# A nanobody against a YokE-like PH domain

The surface this nanobody covers is a helix rich in acidic side chains, together with the loops around it. It belongs to a YokE-like PH domain-containing protein from Bacilli. Every structure and binding effect described here is computed, and none is measured.

Target sequence: MDREDIILKLKEYISVKENRVVEKETPISNISFALMRDRLVGKGRILEENLNIPYYIIDVKSGFLNKNSAIVFIKWNIDKLEIYAYANEGLINQHTADEVVEYLVEKIINPV

Starting nanobody: EVQLVESGGGLVQAGGSLRLSCVASGITDGLFLMAWYRQPPGNERDWVATIVRGGTNYADSVKGRFTVSRDNAKNTLYLQMNSLEPEDTATYYCWDILRKIWGQGTLVTVSS

In silico complex, binder last:
């Protein structure tokens, strides 16, 4: 899957402005796809799991009183995670997608 | 258990400076993913600044005037606020992104 395919997957769940998609690539080691799923339990609602590519799409609540939501695509590779996230921010930037990405990366890599 | 307490707010003239502190108690592993938010009277909480392991980011309205920093030896997050304007009047809250904990807030009033 390339970037454009990933954006199309996000569009299945949220109306996306492509230039506002948050993209992050994070090195990993000794983290299997199954372990990544275990570390995502309770962090958001898994919308889609693909065991063949592989990837997850997850809906994560954030912000004050968990009123904001981000849709996050996480593609697993042996040595890295490729993460694409989008949240509707309205007129005031709540920084929701950026915070959710940092939160999920931390929980996957440093789960305590 | 874990608590965040903000301090350093007060009344200040436009053009002035304040330094806010957020002291974390009950933490042994440091402050890695932290943010400042503010709530102007009668409005929603707005994002101000974020500090992560590798950097900082700021809302456009405060960029160049505000600086977030941390001292993990003291478990303290700081917000240095310079060139204050009346629109900066708000209750300022620190937010622990990882632990999903808000502080109680400290009021900043900027008079013209």

Numbering runs sequentially along each chain, without an antibody scheme. The nanobody's CDR loops meet the target helix at Glu99, Glu102, Tyr103 and Glu106, while its framework reaches the target's Phe64, Ile92 and His95. All mutations are in the binder. Each variant is built from and compared with the incumbent, the best design up to that point.

## 1. R53Y

Grafting R53Y onto the starting design is predicted to loosen its grip greatly. In CDR2, Arg53 lies against the target's Glu106 and forms a salt bridge with it. The variant cannot be placed reliably on the target. Tyrosine has no positive charge, so loss of the ion pair is a plausible cause.

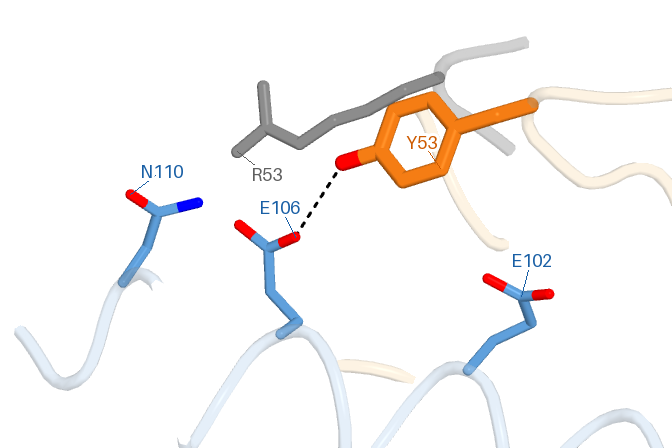
R53Y near target Glu102, Glu106 and Asn110, with the old side chain gray, the new one orange and the target's residues blue. Only one of the repeated predictions is pictured each time, with dashes for its possible hydrogen bonds; the discussion ignores those that don't recur across predictions.

## 2. L33R, I97P and L98V

Carrying L33R, I97P and L98V, the binder is predicted to be severely impaired in binding. In the incumbent, Leu33 of CDR1 rests on the target's Glu102 and Glu106, while Ile97 and Leu98 of CDR3 meet Glu99 and Glu106, respectively. No dependable binding mode emerges. Proline may distort CDR3, but the mutations cannot be judged separately.

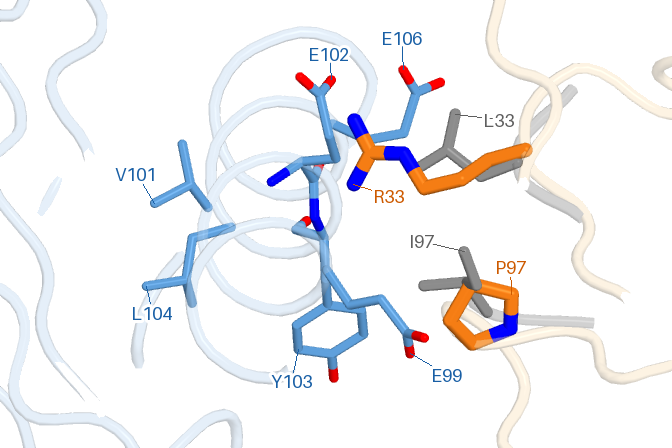
L33R and I97P, overlaid on the earlier pose, near target Glu99, Glu102, Tyr103 and Glu106.

## 3. V52L

Taken alone, the V52L variant may well bind about as tightly as the incumbent, by the calculation. Valine and leucine at this CDR2 position both lean on the target's Glu102. The longer side chain finds no new partner, and the starting design stays.

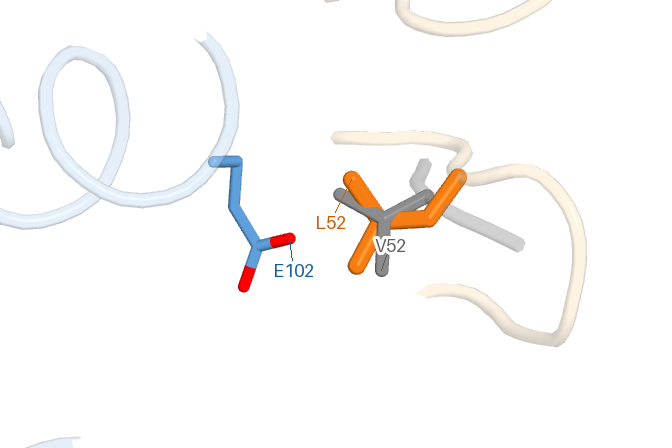
V52L beside target Glu102.

## 4. T50N, R53L and I97V

Versus the incumbent, the variant with T50N, R53L and I97V is predicted to bind far worse. Thr50 of CDR2 only grazes the target's Glu99, which Ile97 also contacts, and Arg53 pairs with Glu106. The variant's position is unresolved. Leucine, like tyrosine, cannot keep that salt bridge, though the other mutations may contribute.

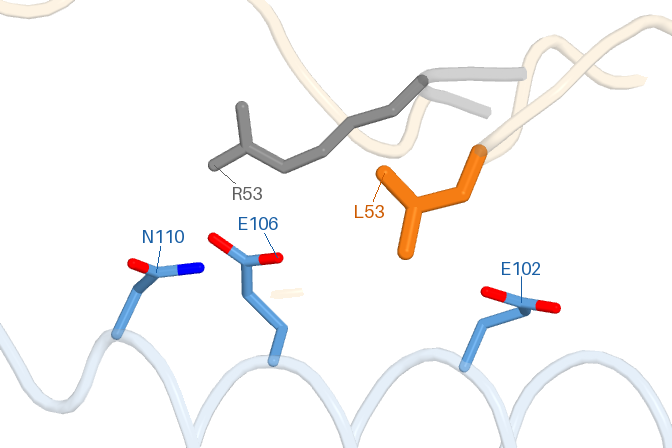
R53L, overlaid on the earlier pose, near target Glu102, Glu106 and Asn110.

## 5. L33Y, T50S and L98F

The computed binding call for L33Y, T50S and L98F together is a large loss. Aromatic rings replace the leucines that meet the target's Glu106, and the side chain near Glu99 shrinks. Without a trustworthy model of the complex, contacts cannot show which mutation is responsible.

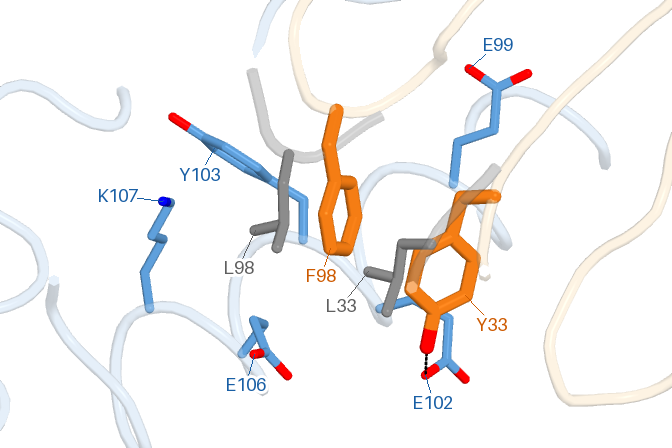
L98F and L33Y near target Glu102, Tyr103, Glu106 and Lys107.

## 6. R53T, W95N and K100W

With R53T, W95N and K100W, affinity is estimated to be much lower than the incumbent's. The mutations remove Arg53's salt bridge to the target's Glu106, the Trp95 ring that hydrogen-bonds to Glu99, and the Lys100 chain lying along Tyr103. No clear docking results, and any of these losses could matter.

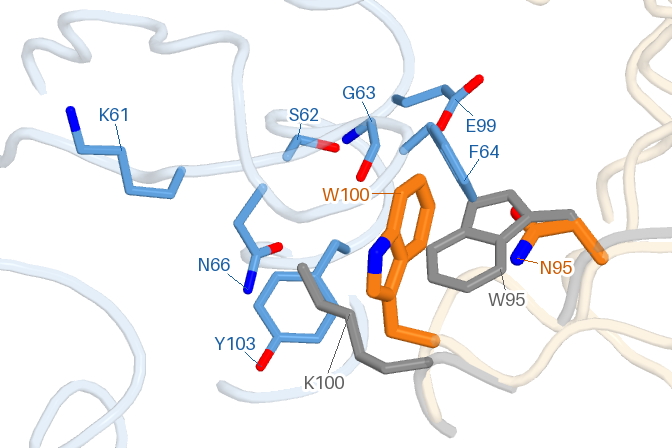
K100W and W95N, overlaid on the earlier pose, near target Phe64, Glu99 and Tyr103.

## 7. L31R, V52T and I97V

Grafting L31R, V52T and I97V onto the incumbent leaves its predicted grip about unchanged. Leu31 in CDR1 has no lasting partner, whereas Arg31 forms a salt bridge with the target's Glu106 and hydrogen bonds to the backbone of Asn110 and Val112. Thr52 and Val97 keep the contacts with Glu102 and Glu99.

Elsewhere, binder Thr50 gains a hydrogen bond to Glu99, but Trp95 loses its own and Tyr37 no longer presses against that residue. Gains and losses may cancel. The starting design remains the incumbent.

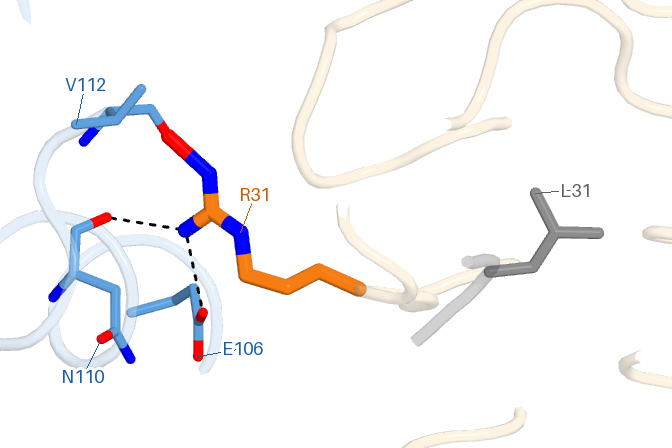
L31R near target Glu106, Asn110 and Val112, with the old binder overlaid on the new pose.

## 8. D29R, V52L and N57Y

Carrying D29R, V52L and N57Y, the binder is predicted to be greatly improved in binding. Neither Asp29 in CDR1 nor Asn57 in CDR2 holds a steady contact. Arg29 now reaches the target's Asn110 and Val112, hydrogen-bonding to the Asn110 backbone, and Tyr57 settles against His95 and Asp98. Leu52 spreads from Glu102 to Asp98 and Glu99.

The framework also adjusts: binder Glu44 pairs with target Lys67, Tyr37 trades Glu99 for Phe64, and Trp47 trades His95 for Ile92. Wider coverage and a more positive charge near an acidic helix probably help. V52L alone makes no predicted difference, but the shares of the mutations in this combination are unknown. All three are carried forward.

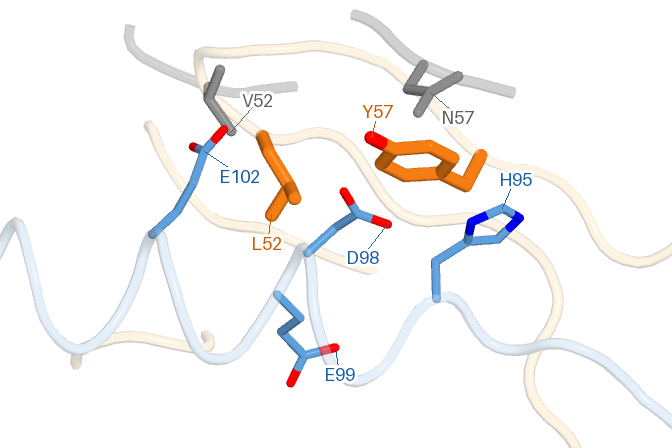
V52L and N57Y beside target His95, Asp98, Glu99 and Glu102.

## 9. T50Y

Taken alone, the T50Y variant may well bind far less tightly than the incumbent, according to the model. Thr50 makes only glancing contact with the target's Glu99, yet tyrosine leaves the complex without a well-defined arrangement. The ring may be too large for the space.

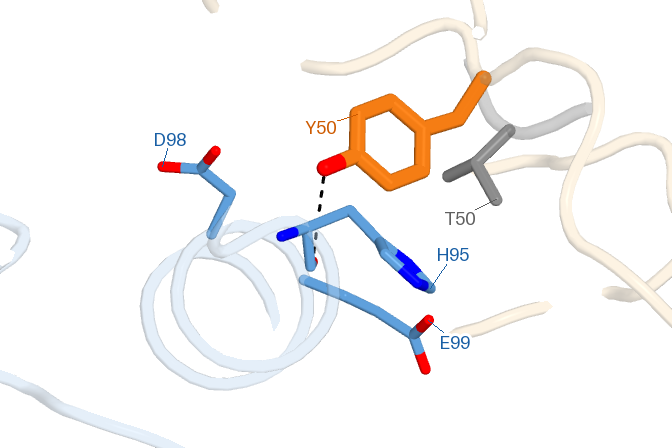
T50Y near target His95, Asp98 and Glu99.

## 10. L52T, Y57N and I97V

Versus the incumbent, the variant with L52T, Y57N and I97V is computed to bind much worse. Thr52 only skims the target's Glu102, giving up Asp98 and Glu99. Asn57 brushes Asn93 and Asp98, where tyrosine covers His95 and Asp98. Val97 keeps Glu99 but loses Tyr103, and binder Tyr37 leaves Phe64. Together, the smaller side chains seem to fill the interface less well.

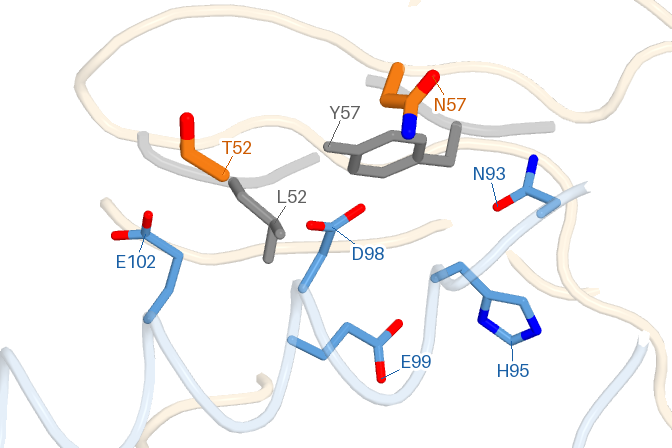
L52T and Y57N near target Asn93, His95, Asp98, Glu99 and Glu102.

## 11. L52W, G54K and Y57T

The predicted binding call for L52W, G54K and Y57T is a heavy loss. Tryptophan adds bulk where leucine fits against the target helix, and threonine removes the ring from His95 and Asp98. Lysine replaces a glycine whose backbone hydrogen-bonds to Glu102, possibly straining CDR2. The variant's placement is too uncertain to test these explanations.

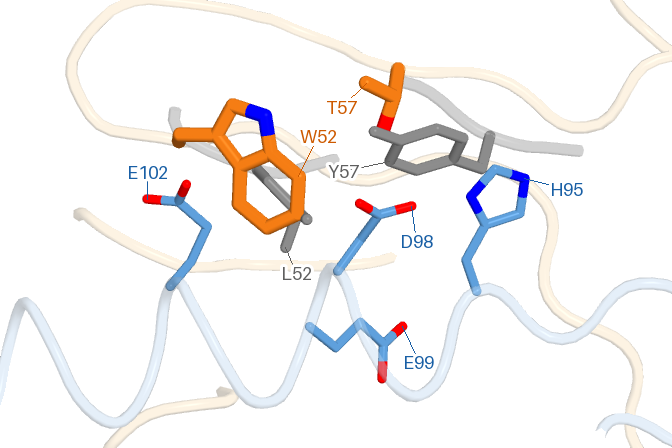
L52W and Y57T near target His95, Asp98, Glu99 and Glu102.

## 12. L52Y, Y57L and K100V

With L52Y, Y57L and K100V, estimated affinity falls far below the incumbent's. Leucine and tyrosine exchange places over the target's His95 to Glu102 stretch, and valine shortens the side chain that meets Tyr103. No credible complex is obtained. The CDR2 sites may not be interchangeable, although K100V clouds that inference.

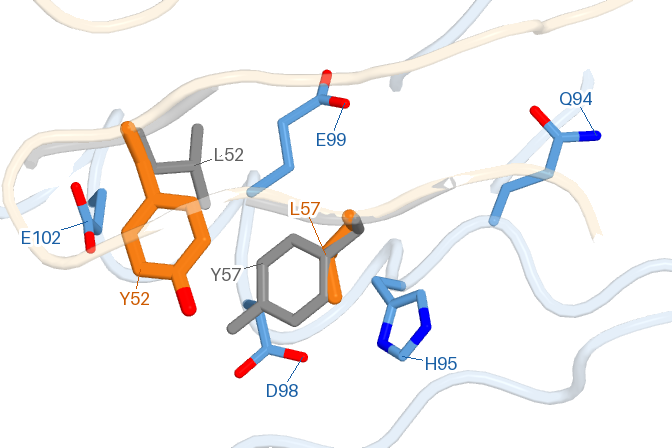
L52Y and Y57L, overlaid on the earlier pose, near target His95, Asp98, Glu99 and Glu102.

## 13. L98F

Grafting L98F onto the incumbent improves its predicted grip. Leu98 contacts the target's Tyr103 and Glu106, and its backbone hydrogen-bonds to Lys107. Phe98 keeps that bond and the Glu106 contact, gives up Tyr103, and lies against Lys107 and Pro111. Binder Phe32 also comes to rest on Glu106.

Proline and the hydrocarbon stem of lysine are good partners for an aromatic ring, which may explain the gain. The loss in variant 5 therefore probably reflects its other mutations or its different background. L98F is carried forward.

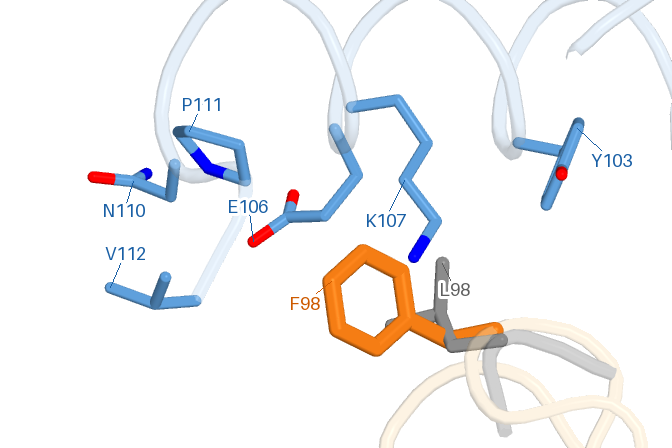
L98F beside target Tyr103, Glu106, Lys107 and Pro111.

## 14. K100D

Carrying K100D, the binder is predicted to be strongly impaired in binding. Lys100 of CDR3 lies along the target's Tyr103, whereas aspartate finds no stable partner. The salt bridge from binder Glu44 to target Lys67 and the contact from Phe98 to Pro111 also disappear. A short, negative side chain is probably a poor match for an aromatic ring on an acidic helix.

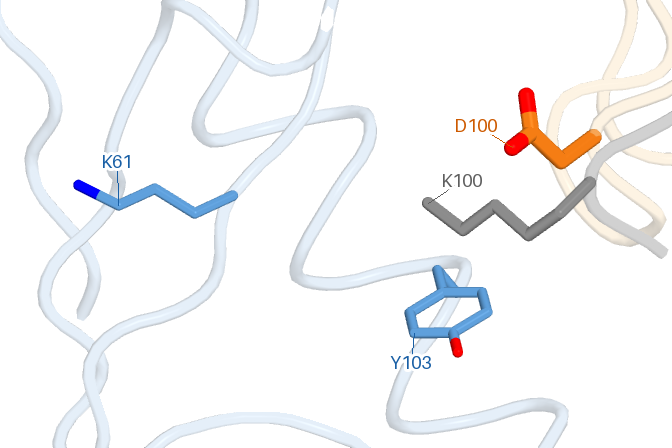
K100D near target Lys61 and Tyr103.

## 15. F32A

Taken alone, the F32A variant may well bind much less tightly than the incumbent, as modelled. Phe32 of CDR1 covers the target's Glu106, which alanine does not reach, and binder Phe98 again loses Pro111. The Phe32 ring may both contact the helix and help hold CDR3 in place.

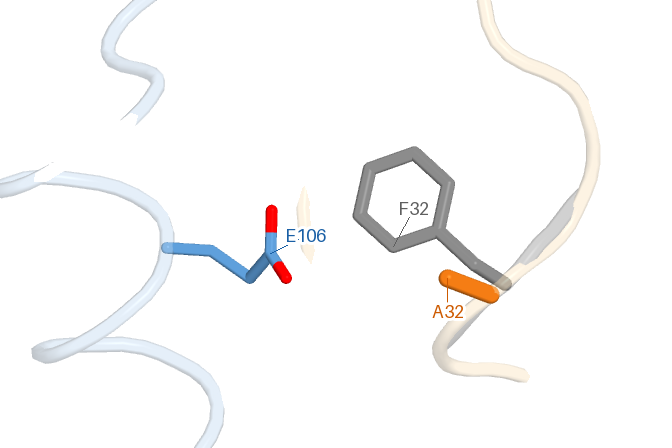
F32A beside target Glu106.

## 16. R29S, L52I and Y57L

Versus the incumbent, the variant with R29S, L52I and Y57L is expected to bind far worse. By now Arg29 forms a salt bridge with the target's Glu106 and hydrogen bonds to the backbone of Asn110 and Val112, a span serine is unlikely to match. The other mutations reshape the contact with His95, Asp98, Glu99 and Glu102. The binder finds no convincing orientation, and the cause cannot be narrowed to one position.

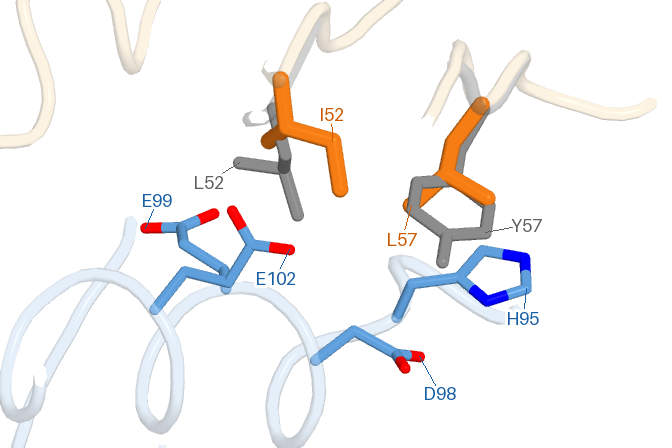
L52I and Y57L, overlaid on the earlier pose, near target His95, Asp98, Glu99 and Glu102.

## The final design

The best design is variant 13, which carries D29R, V52L, N57Y and L98F. Its interface is modelled with confidence, and it is predicted to bind far better than the starting nanobody.

Final sequence: EVQLVESGGGLVQAGGSLRLSCVASGITRGLFLMAWYRQPPGNERDWVATILRGGTYYADSVKGRFTVSRDNAKNTLYLQMNSLEPEDTATYYCWDIFRKIWGQGTLVTVSS

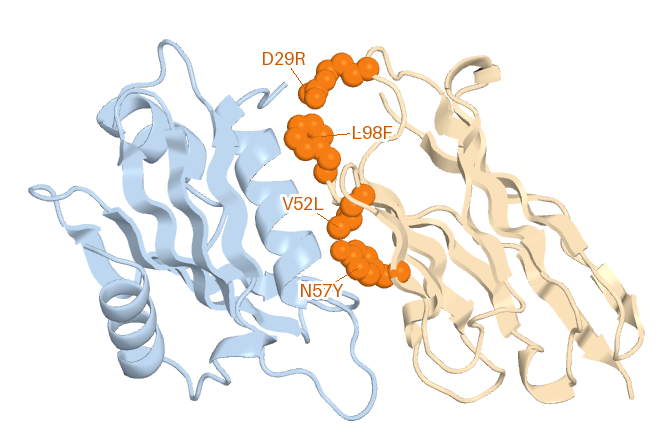
The final complex, with the target pale blue, the binder pale orange and side chains that differ from the start shown as orange spheres.

## What this target wants from a binder

The predictions favor positive charge and close packing around the target's Glu106. Binder Arg53 and Arg29 supply salt bridges, Phe32 and Leu33 cover it, and Phe98 extends the contact to Lys107 and Pro111. Of these, Arg53, Phe32 and Phe98 have support from single mutations, as does the long, positive Lys100 against target Tyr103.

Toward the target's His95 and Asp98, the favored pairing is leucine at binder position 52 and tyrosine at 57, though the evidence comes from combined mutations. The final model also uses the Gly54 backbone at Glu102, Ile97 at Glu99 and Tyr103, and framework contacts with Phe64, Lys67 and Ile92.

The predictions argue against removing the charge at binder position 53, placing an acid at 100, trimming the ring at 32 or putting a bulky ring at 50.